# Mutating a minibinder against Xanthomonas integrase

The target is an integrase from Xanthomonas.

Target sequence: MRKIMALVTQNMPPQKAWHTSIADIGRFEGVADVRDPEGFLGELNRFLNEKLEQAPVKEDVAATLQSKARALVAEKRWEPGRTEIQKGRIALLEEFESPHNLSPERFAKLSLKSRQQIYRDIASRRLLAISAGSRKQRIPDWQLNEAPLALTQTVFKRFPELDSWTVYNILSSPLDALDGSSPVQKVTLGNVGNIADVVLNELGFQ

Starting binder: MKIETLLRVLRKIRKQAEKRGISRKKTERIKELVIEILSEKEPGSAEHFIVEHDGIGVRVSVSPFDNIFVRFL

Folding the sequences together gives this model.
């Protein structure tokens, strides 16, 4: 408990401009499970840049980087990564890319609206969309149905401070107060307000 | 991140883990991972993540105004 009381908020520094994503760390045999993958990759990139400045590298660059990556692991500065956190990142991306989270183009087609109207609805919070990095926004398909859409809009309206991912997560998740159903599964046109109250209580609102 | 908000997240994790019969050892590991992620959160930013431990997934959301959502998957 003492470390909980000493916690400070920090920004995660951006990774090196290799354009290689955190997923690229898995290409290095024996080092896929490092504690700080972004920092580890930064050390490898720094090493590569130093080698290029010293002399042209025409030998096996991949083997040289693999050797350096294993040497960094052996130095113990880069303890094995938190695979639990890395698996969670993958799980979140998989959810974002679910077939039930539609592109704006697909949602526009199914809702019989123009793409421009979809983007206006998102901007005005009449429609929920989620984002993951530079990927295009995705629109949960429950909003093609009147009652789940009304619920979504009601939550946004009552609490405009909520961000889109928080709203997405609570509306799509099974809740004990709803006997293991999600709010979007349970909502009807007759109970939108009641389901919204359950959602807000779960978030800690009165 | 405010320490009070972090404690609220950890209490929700504990309560839900108890309801689901998840061992104290697994629950403490999940709390450690959540602390590690949330200790780096900027004030006023949103944070959304999943941690997975021993086949157990936990979804956490913290809004810019410290509204929280915690759910075991």
């Amino acid at each position: 408990m003492r470390k909980i009381m000493a916690l400070v908020t920090q920004n995660m520094p951006p990774q090196k401009a290799w354009h290689t994503s955190i997923a690229d760390i898995g290409r290095f045999e024996g080092v896929a499970d490092v504690r700080d993958p972004e920092g580890f990759l930064g050390e490898l990139n720094r090493f590569l840049n130093e080698k290029l400045e010293q002399a042209p590298v025409k030998e096996d660059v991949a083997a040289t980087l693999q050797s350096k990556a294993r040497a960094l692991v052996a130095e113990k500065r880069w303890e094995p990564g938190r695979t639990e956190i890395q698996k969670g990142r993958i799980a979140l991306l998989e959810e974002f890319e679910s077939p039930h989270n539609l592109s704006p183009e697909r949602f526009a087609k199914l809702s019989l609206k123009s793409r421009q109207q979809i983007y206006r609805d998102i901007a005005s919070r009449r429609l929920l969309a989620i984002s993951a990095g530079s990927r295009k926004q995705r629109i949960p398909d429950w909003q093609l149905n009147e009652a789940p859409l009304a619920l979504t809009q009601t939550v946004f309206k009552r609490f405009p401070e909520l961000d889109s991912w928080t709203v997405y997560n609570i509306l799509s998740s099974p809740l004990d107060a709803l006997d293991g159903s999600s709010p979007v599964q349970k909502v009807t046109l007759g109970n939108v307000g009641n389901i919204a109250d359950v959602v807000l209580n779960e978030l800690g609102f009165q | 991140m405010k320490i009070e908000t972090l404690l609220r997240v950890l209490r929700k994790i504990r309560k839900q883990a108890e309801k689901r019969g998840i061992s104290r050892k697994k629950t403490e590991r999940i709390k450690e991972l959540v602390i590690e992620i949330l200790s780096e959160k900027e004030p006023g930013s949103a944070e959304h993540f999943i941690v997975e431990h021993d086949g157990i997934g936990v979804r956490v959301s913290v809004s810019p105004f410290d509204n929280i959502f915690v759910r075991f998957l």

All structures and effects on binding here are computed predictions, not measurements, and may be mistaken.

## Design 1: A46H/H48A

A46H/H48A scores below the starting binder, which remains the reference, meaning the best design so far.

Binder position 46, in a loop, lies against target D163 as either alanine or histidine. Position 48, on the first strand, likewise keeps touching target W165, though alanine offers the indole much less surface. The binder also moves, and its second helix loses the E36 salt bridge to target R82 and the I37 contact with target I85. The cost may therefore lie partly away from the mutated sites.

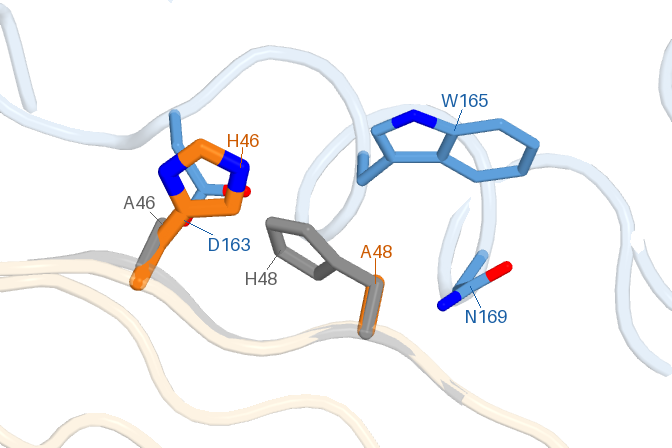
H48A and A46H near target D163, W165 and N169, with the old binder overlaid on the new pose; old side chains are gray, new ones orange and target residues blue. The close-ups each come from a single predicted structure, whose polar contacts are dashed; the description keeps to bonds found in a majority of the models.

## Design 2: L33Y/E42A

With L33Y/E42A, the binder scores below the reference.

On the binder's second helix, L33 rests against target R82, E84 and I85. Tyrosine adds a hydrogen bond to E84 but gives up the other two residues, and binder R29 loses its salt bridge to E84. That looks like a poor trade for an aliphatic contact with I85. Binder loop position 42 has no consistent partner before or after, although its effect cannot be separated out.

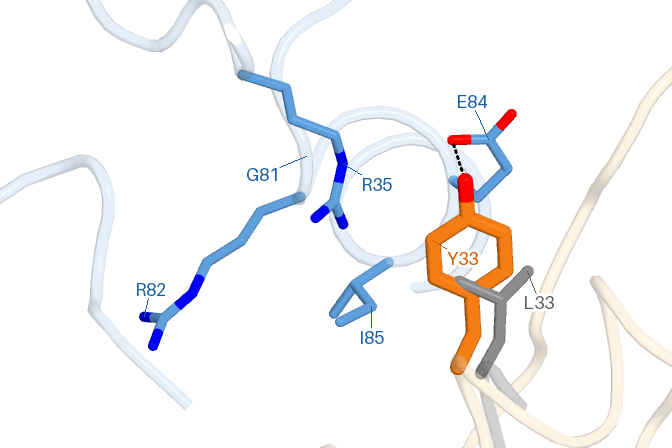
L33Y with target G81, R82, E84 and I85.

## Design 3: E52D/S63D

E52D/S63D also scores below the reference and is dropped.

Binder residue 52, on the first strand, hydrogen bonds to target E84 backbone to backbone and leans on K87. The shorter aspartate preserves both interactions. Binder loop residue 63 still only grazes target L162, D163 and T166, but it now puts a carboxylate near D163. Repulsion there could explain why the binder resettles, losing the P64 contact with target D163 and the R59 hydrogen bond to target S173.

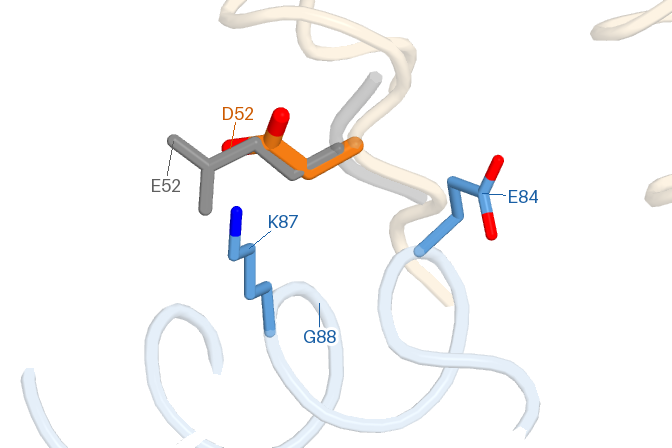
E52D beside target E84, K87 and G88.

## Design 4: H48L/E52N

The H48L/E52N design scores far below the reference.

Both mutations fall on the binder's first strand, where H48 meets target W165 and E52 meets target E84 and K87. The mutant cannot be placed reliably on the target, so there are no new contacts to interpret. Leucine might seem a natural partner for tryptophan, but target D163, T166 and N169 are also nearby, and a side chain with no polar atoms may suit them poorly.

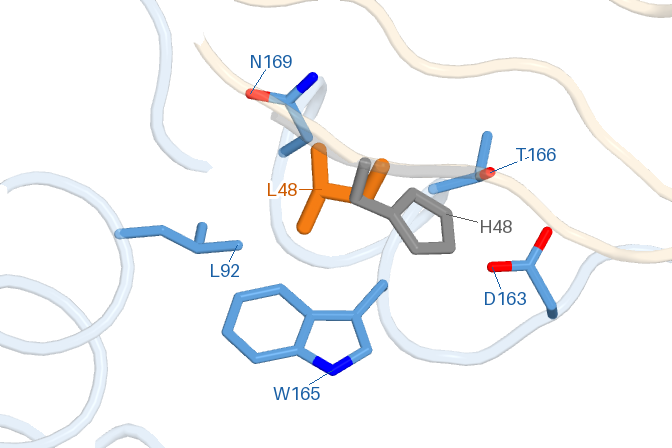
H48L among target L92, D163, W165, T166 and N169.

## Design 5: K19A/K41Y

K19A/K41Y scores below the reference, so neither mutation is kept.

K19, on the binder's first helix, forms a salt bridge with target D176, and alanine leaves nothing in its place. Binder loop position 41 makes no lasting contact as lysine or tyrosine. The missing charge pair is the likeliest cause, though K19A is not tested alone.

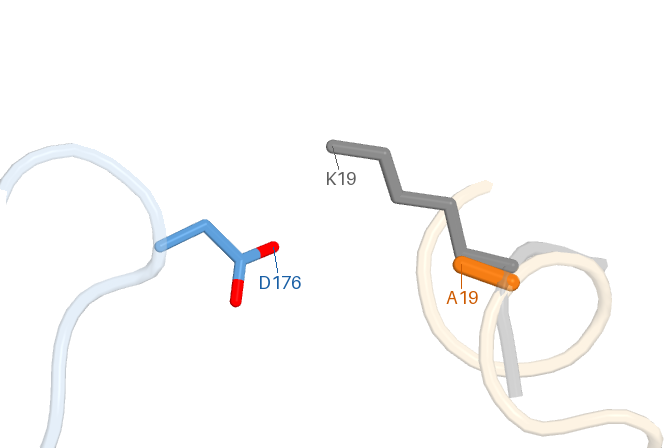
K19A and target D176.

## Design 6: S63I/F65N

Combining S63I and F65N gives a design that scores far below the reference.

Both sit in the loop after the binder's second strand. I63 gains a fuller contact with target T166, while N65 only brushes target E161, where the phenylalanine ring had rested. Around them, binder A46 and P64 come away from target D163, and binder N67 from target L162. The branched isoleucine, the loss of the ring, or both may unseat this loop.

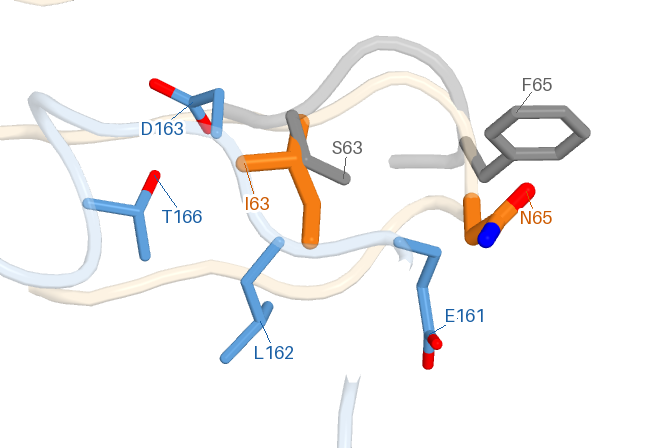
S63I and F65N with target E161, L162, D163 and T166, the old binder overlaid on the new pose.

## Design 7: K41E/I50F/R59L

The triple mutant K41E/I50F/R59L scores far below the reference.

No dependable binding mode emerges, so only the old contacts offer clues. I50, on the binder's first strand, fits against G88, A91 and L92 of a target helix, where phenylalanine may be too large. R59, on the second strand, pairs with target E95, lies along N169 and hydrogen bonds to S173. Leucine can supply neither the charge nor the hydrogen bond. K41E reverses a charge at a position with no regular partner. Any of the three could contribute.

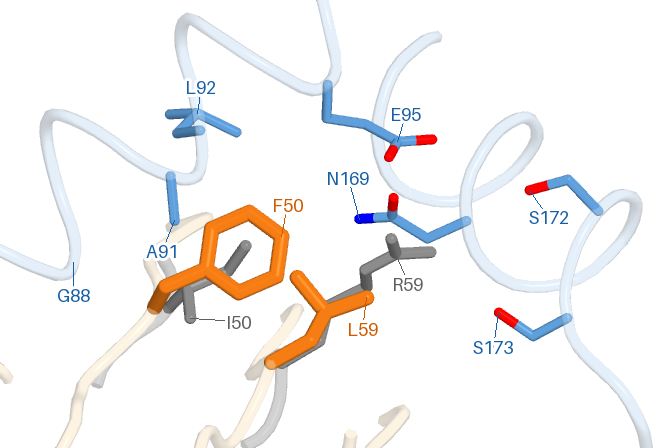
I50F and R59L with target G88, A91, L92, E95, N169 and S173.

## Design 8: H48N/E52Y

H48N/E52Y scores above the reference and replaces it.

Binder N48 keeps the contact with target W165, adds one with L92 and hydrogen bonds to N169. Binder Y52 retains the backbone bond to target E84 and the contact with K87. As the binder adjusts, its R71 settles against target P174 and its F69 leaves target E202.

A compact amide plausibly serves the partly polar site around position 48 better than histidine, alanine or leucine. At 52, tyrosine offers more surface to the lysine's aliphatic stem than aspartate or asparagine would. Neither mutation is isolated, so the gain belongs to the pair.

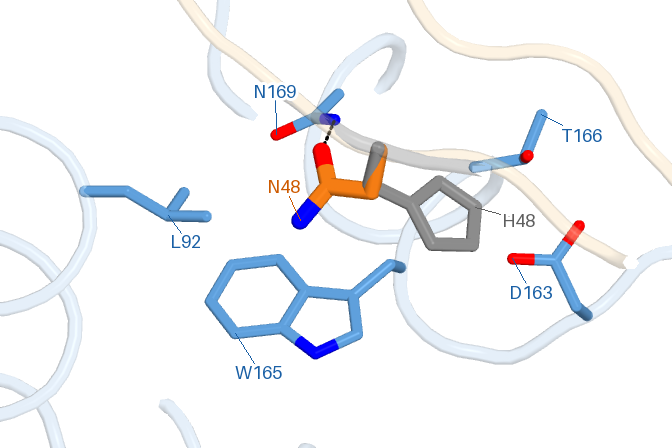
H48N surrounded by target L92, D163, W165, T166 and N169.

## Design 9: E36F/E40Q/F65L

Added to design 8, E36F/E40Q/F65L scores above that reference, and all three mutations carry forward.

On the binder's second helix, position 36 exchanges a salt bridge with target R82 for a hydrophobic contact with target I85. Covering that isoleucine may be worth more than a charge pair that competes with water. Binder position 40, further along the helix, stays free of stable contacts. In the loop, L65 holds the contact with target E161 that weakened with asparagine. F36 is the most visible change, but its share of the gain is unknown.

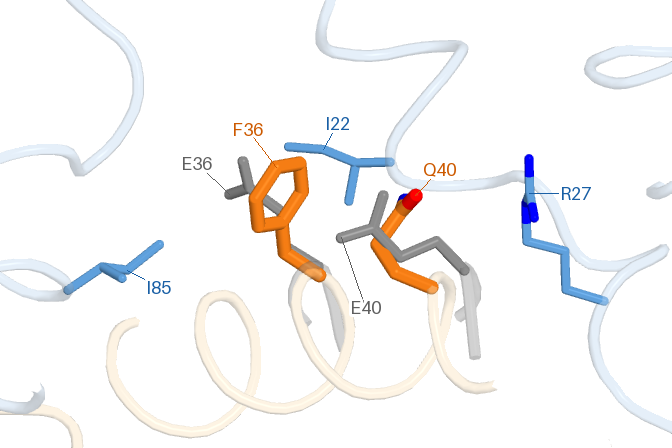
E36F and E40Q with target I22, R27 and I85, the old binder overlaid on the new pose.

## Design 10: E32P/L38V

E32P/L38V scores below the reference, which remains design 9.

In that reference, binder E32 forms a salt bridge with target K51. Proline removes it and, lacking a backbone NH, may also distort the second helix. Position 38 on the same helix has no persistent target contact either way. Elsewhere, binder N67 and R71 pick up contacts with target L203 and S173 respectively, but R71 loses its hydrogen bond to the target P174 backbone.

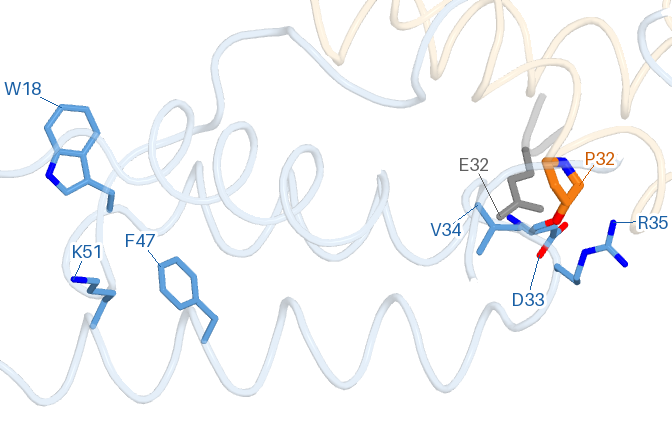
E32P near target R35, F47 and K51.

## Design 11: K41R/S63P

With K41R/S63P the binder scores above design 9 and becomes the reference.

Where serine only skimmed the surface, binder P63 sits against target L162 and T166. Binder N48 gains hydrogen bonds to target D163 and T166, while binder N67 trades its contact with target L162 for a hydrogen bond to the L203 backbone.

Isoleucine at 63 also reached T166, so that contact alone is an unlikely explanation. Proline may hold the loop in a shape that helps its neighbours engage, without aspartate's charge or isoleucine's branching. Binder R41 finds no regular partner, though a contribution cannot be excluded.

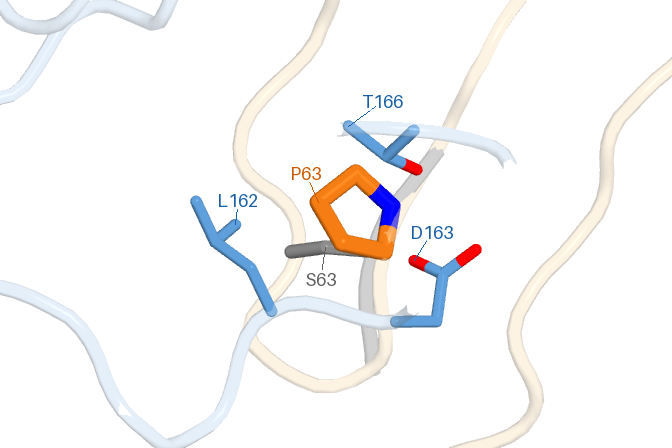
S63P against target L162, D163 and T166, the old binder overlaid on the new pose.

## Design 12: E32Q/S39A

E32Q/S39A scores about level with the reference and is not adopted.

Both positions are on the binder's second helix. In the current reference, E32 no longer holds target K51, so neutralizing it costs no salt bridge. Q32 touches target L41, and A39 comes just within reach of target Q66, A69 and R70, where serine had no stable contact. These additions appear to count for little.

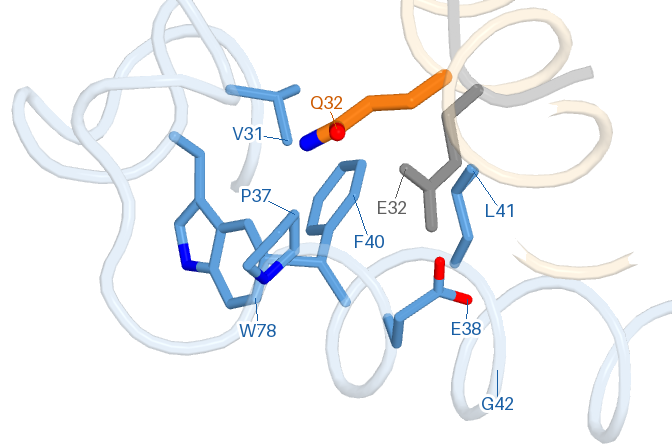
E32Q near target P37, E38, F40 and L41.

## Design 13: E28L/Q40W

The E28L/Q40W design scores far below the reference.

Neither of these second-helix residues engages the target consistently in the reference, and the mutant's placement is too uncertain to read. The contacts therefore do not explain the drop. Replacing two polar residues with hydrophobic ones might disturb the helix or encourage competing orientations.

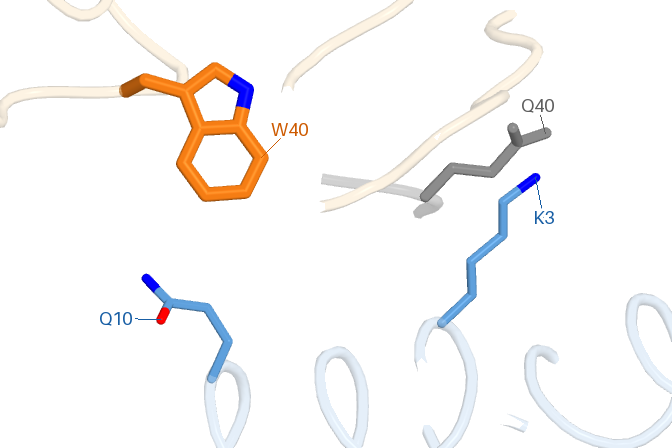
Q40W with target K3 and Q10, the variant overlaid on the earlier design's pose.

## Design 14: R8N/S61Q

R8N/S61Q likewise scores far below the reference.

S61, on the binder's second strand, sits against target T166 and hydrogen bonds to N169. Glutamine can hydrogen bond too, but may be too long for this close approach. Binder R8 has no lasting target contact, though asparagine could weaken the first helix. With no trustworthy model of the mutant complex, both explanations are tentative.

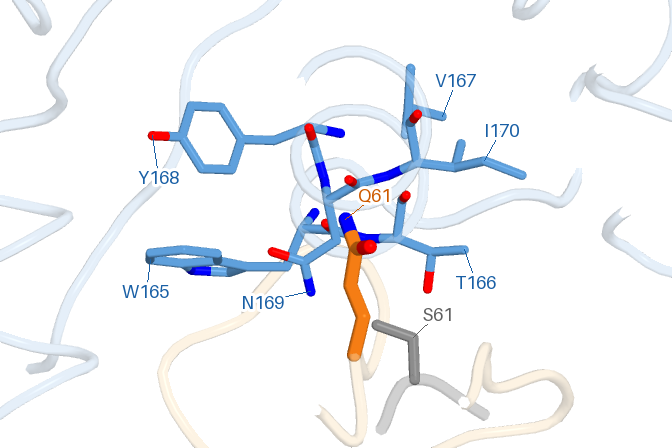
S61Q with target W165, T166, N169 and I170, the variant overlaid on the earlier design's pose.

## Design 15: E4L/E28N

E4L/E28N scores about the same as the reference, which stays in place.

Binder position 4, on the first helix, has no stable partner as either residue. On the second helix, N28 reaches target E50, a contact glutamate did not make. Meanwhile, binder R14 moves close to the like-charged target R46. These effects may cancel, or both may be minor.

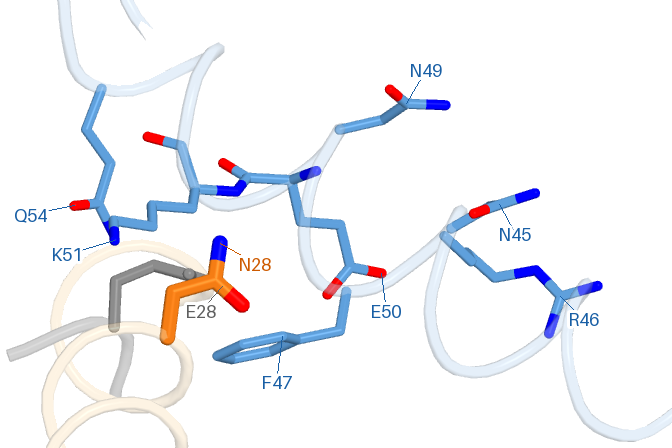
E28N near target R46, E50 and K51.

## The resulting binder: E36F/E40Q/K41R/H48N/E52Y/S63P/F65L

Design 11 is the best overall. It scores far above the starting binder, and its interface is predicted with confidence.

Final sequence: MKIETLLRVLRKIRKQAEKRGISRKKTERIKELVIFILSQREPGSAENFIVYHDGIGVRVSVPPLDNIFVRFL

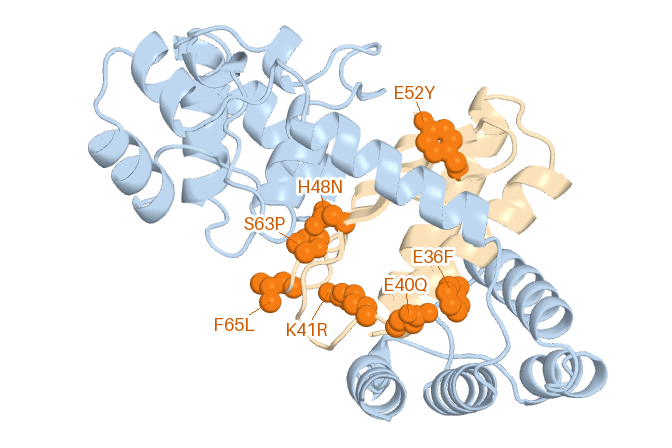
The whole final complex, with the target pale blue, the binder pale orange and side chains that differ from the start as orange spheres.

## What this target wants from a binder

Along target P80 to L92, the predictions favor hydrophobic side chains: binder L33, F36 and I37 around I85, I50 over G88, A91 and L92, and Y52 against K87 and A91. Target E84 takes polar partners, namely binder R29, H53 and the backbone of residue 52.

Around target D163, T166 and N169, they favor compact hydrogen bonders, binder N48 and S61. Beside these, the binder loop P63, P64 and L65 covers target E161 to D163. Binder F69 lies over target I170 and L175, while binder K12 and N67 bond to the backbone of target E202 and L203. Positive charges complete the modelled interface, with binder R59 facing target E95, and binder K19 and R71 facing target D176.

Because every design combines mutations, the cautions are inferences. The predictions lean against extra bulk at binder positions 33, 50 and 61, alanine or leucine at 48, aspartate or isoleucine at 63, and removing the charge at 19 or 59. On the second helix, they also disfavor proline at 32 and the hydrophobic pair L28 and W40.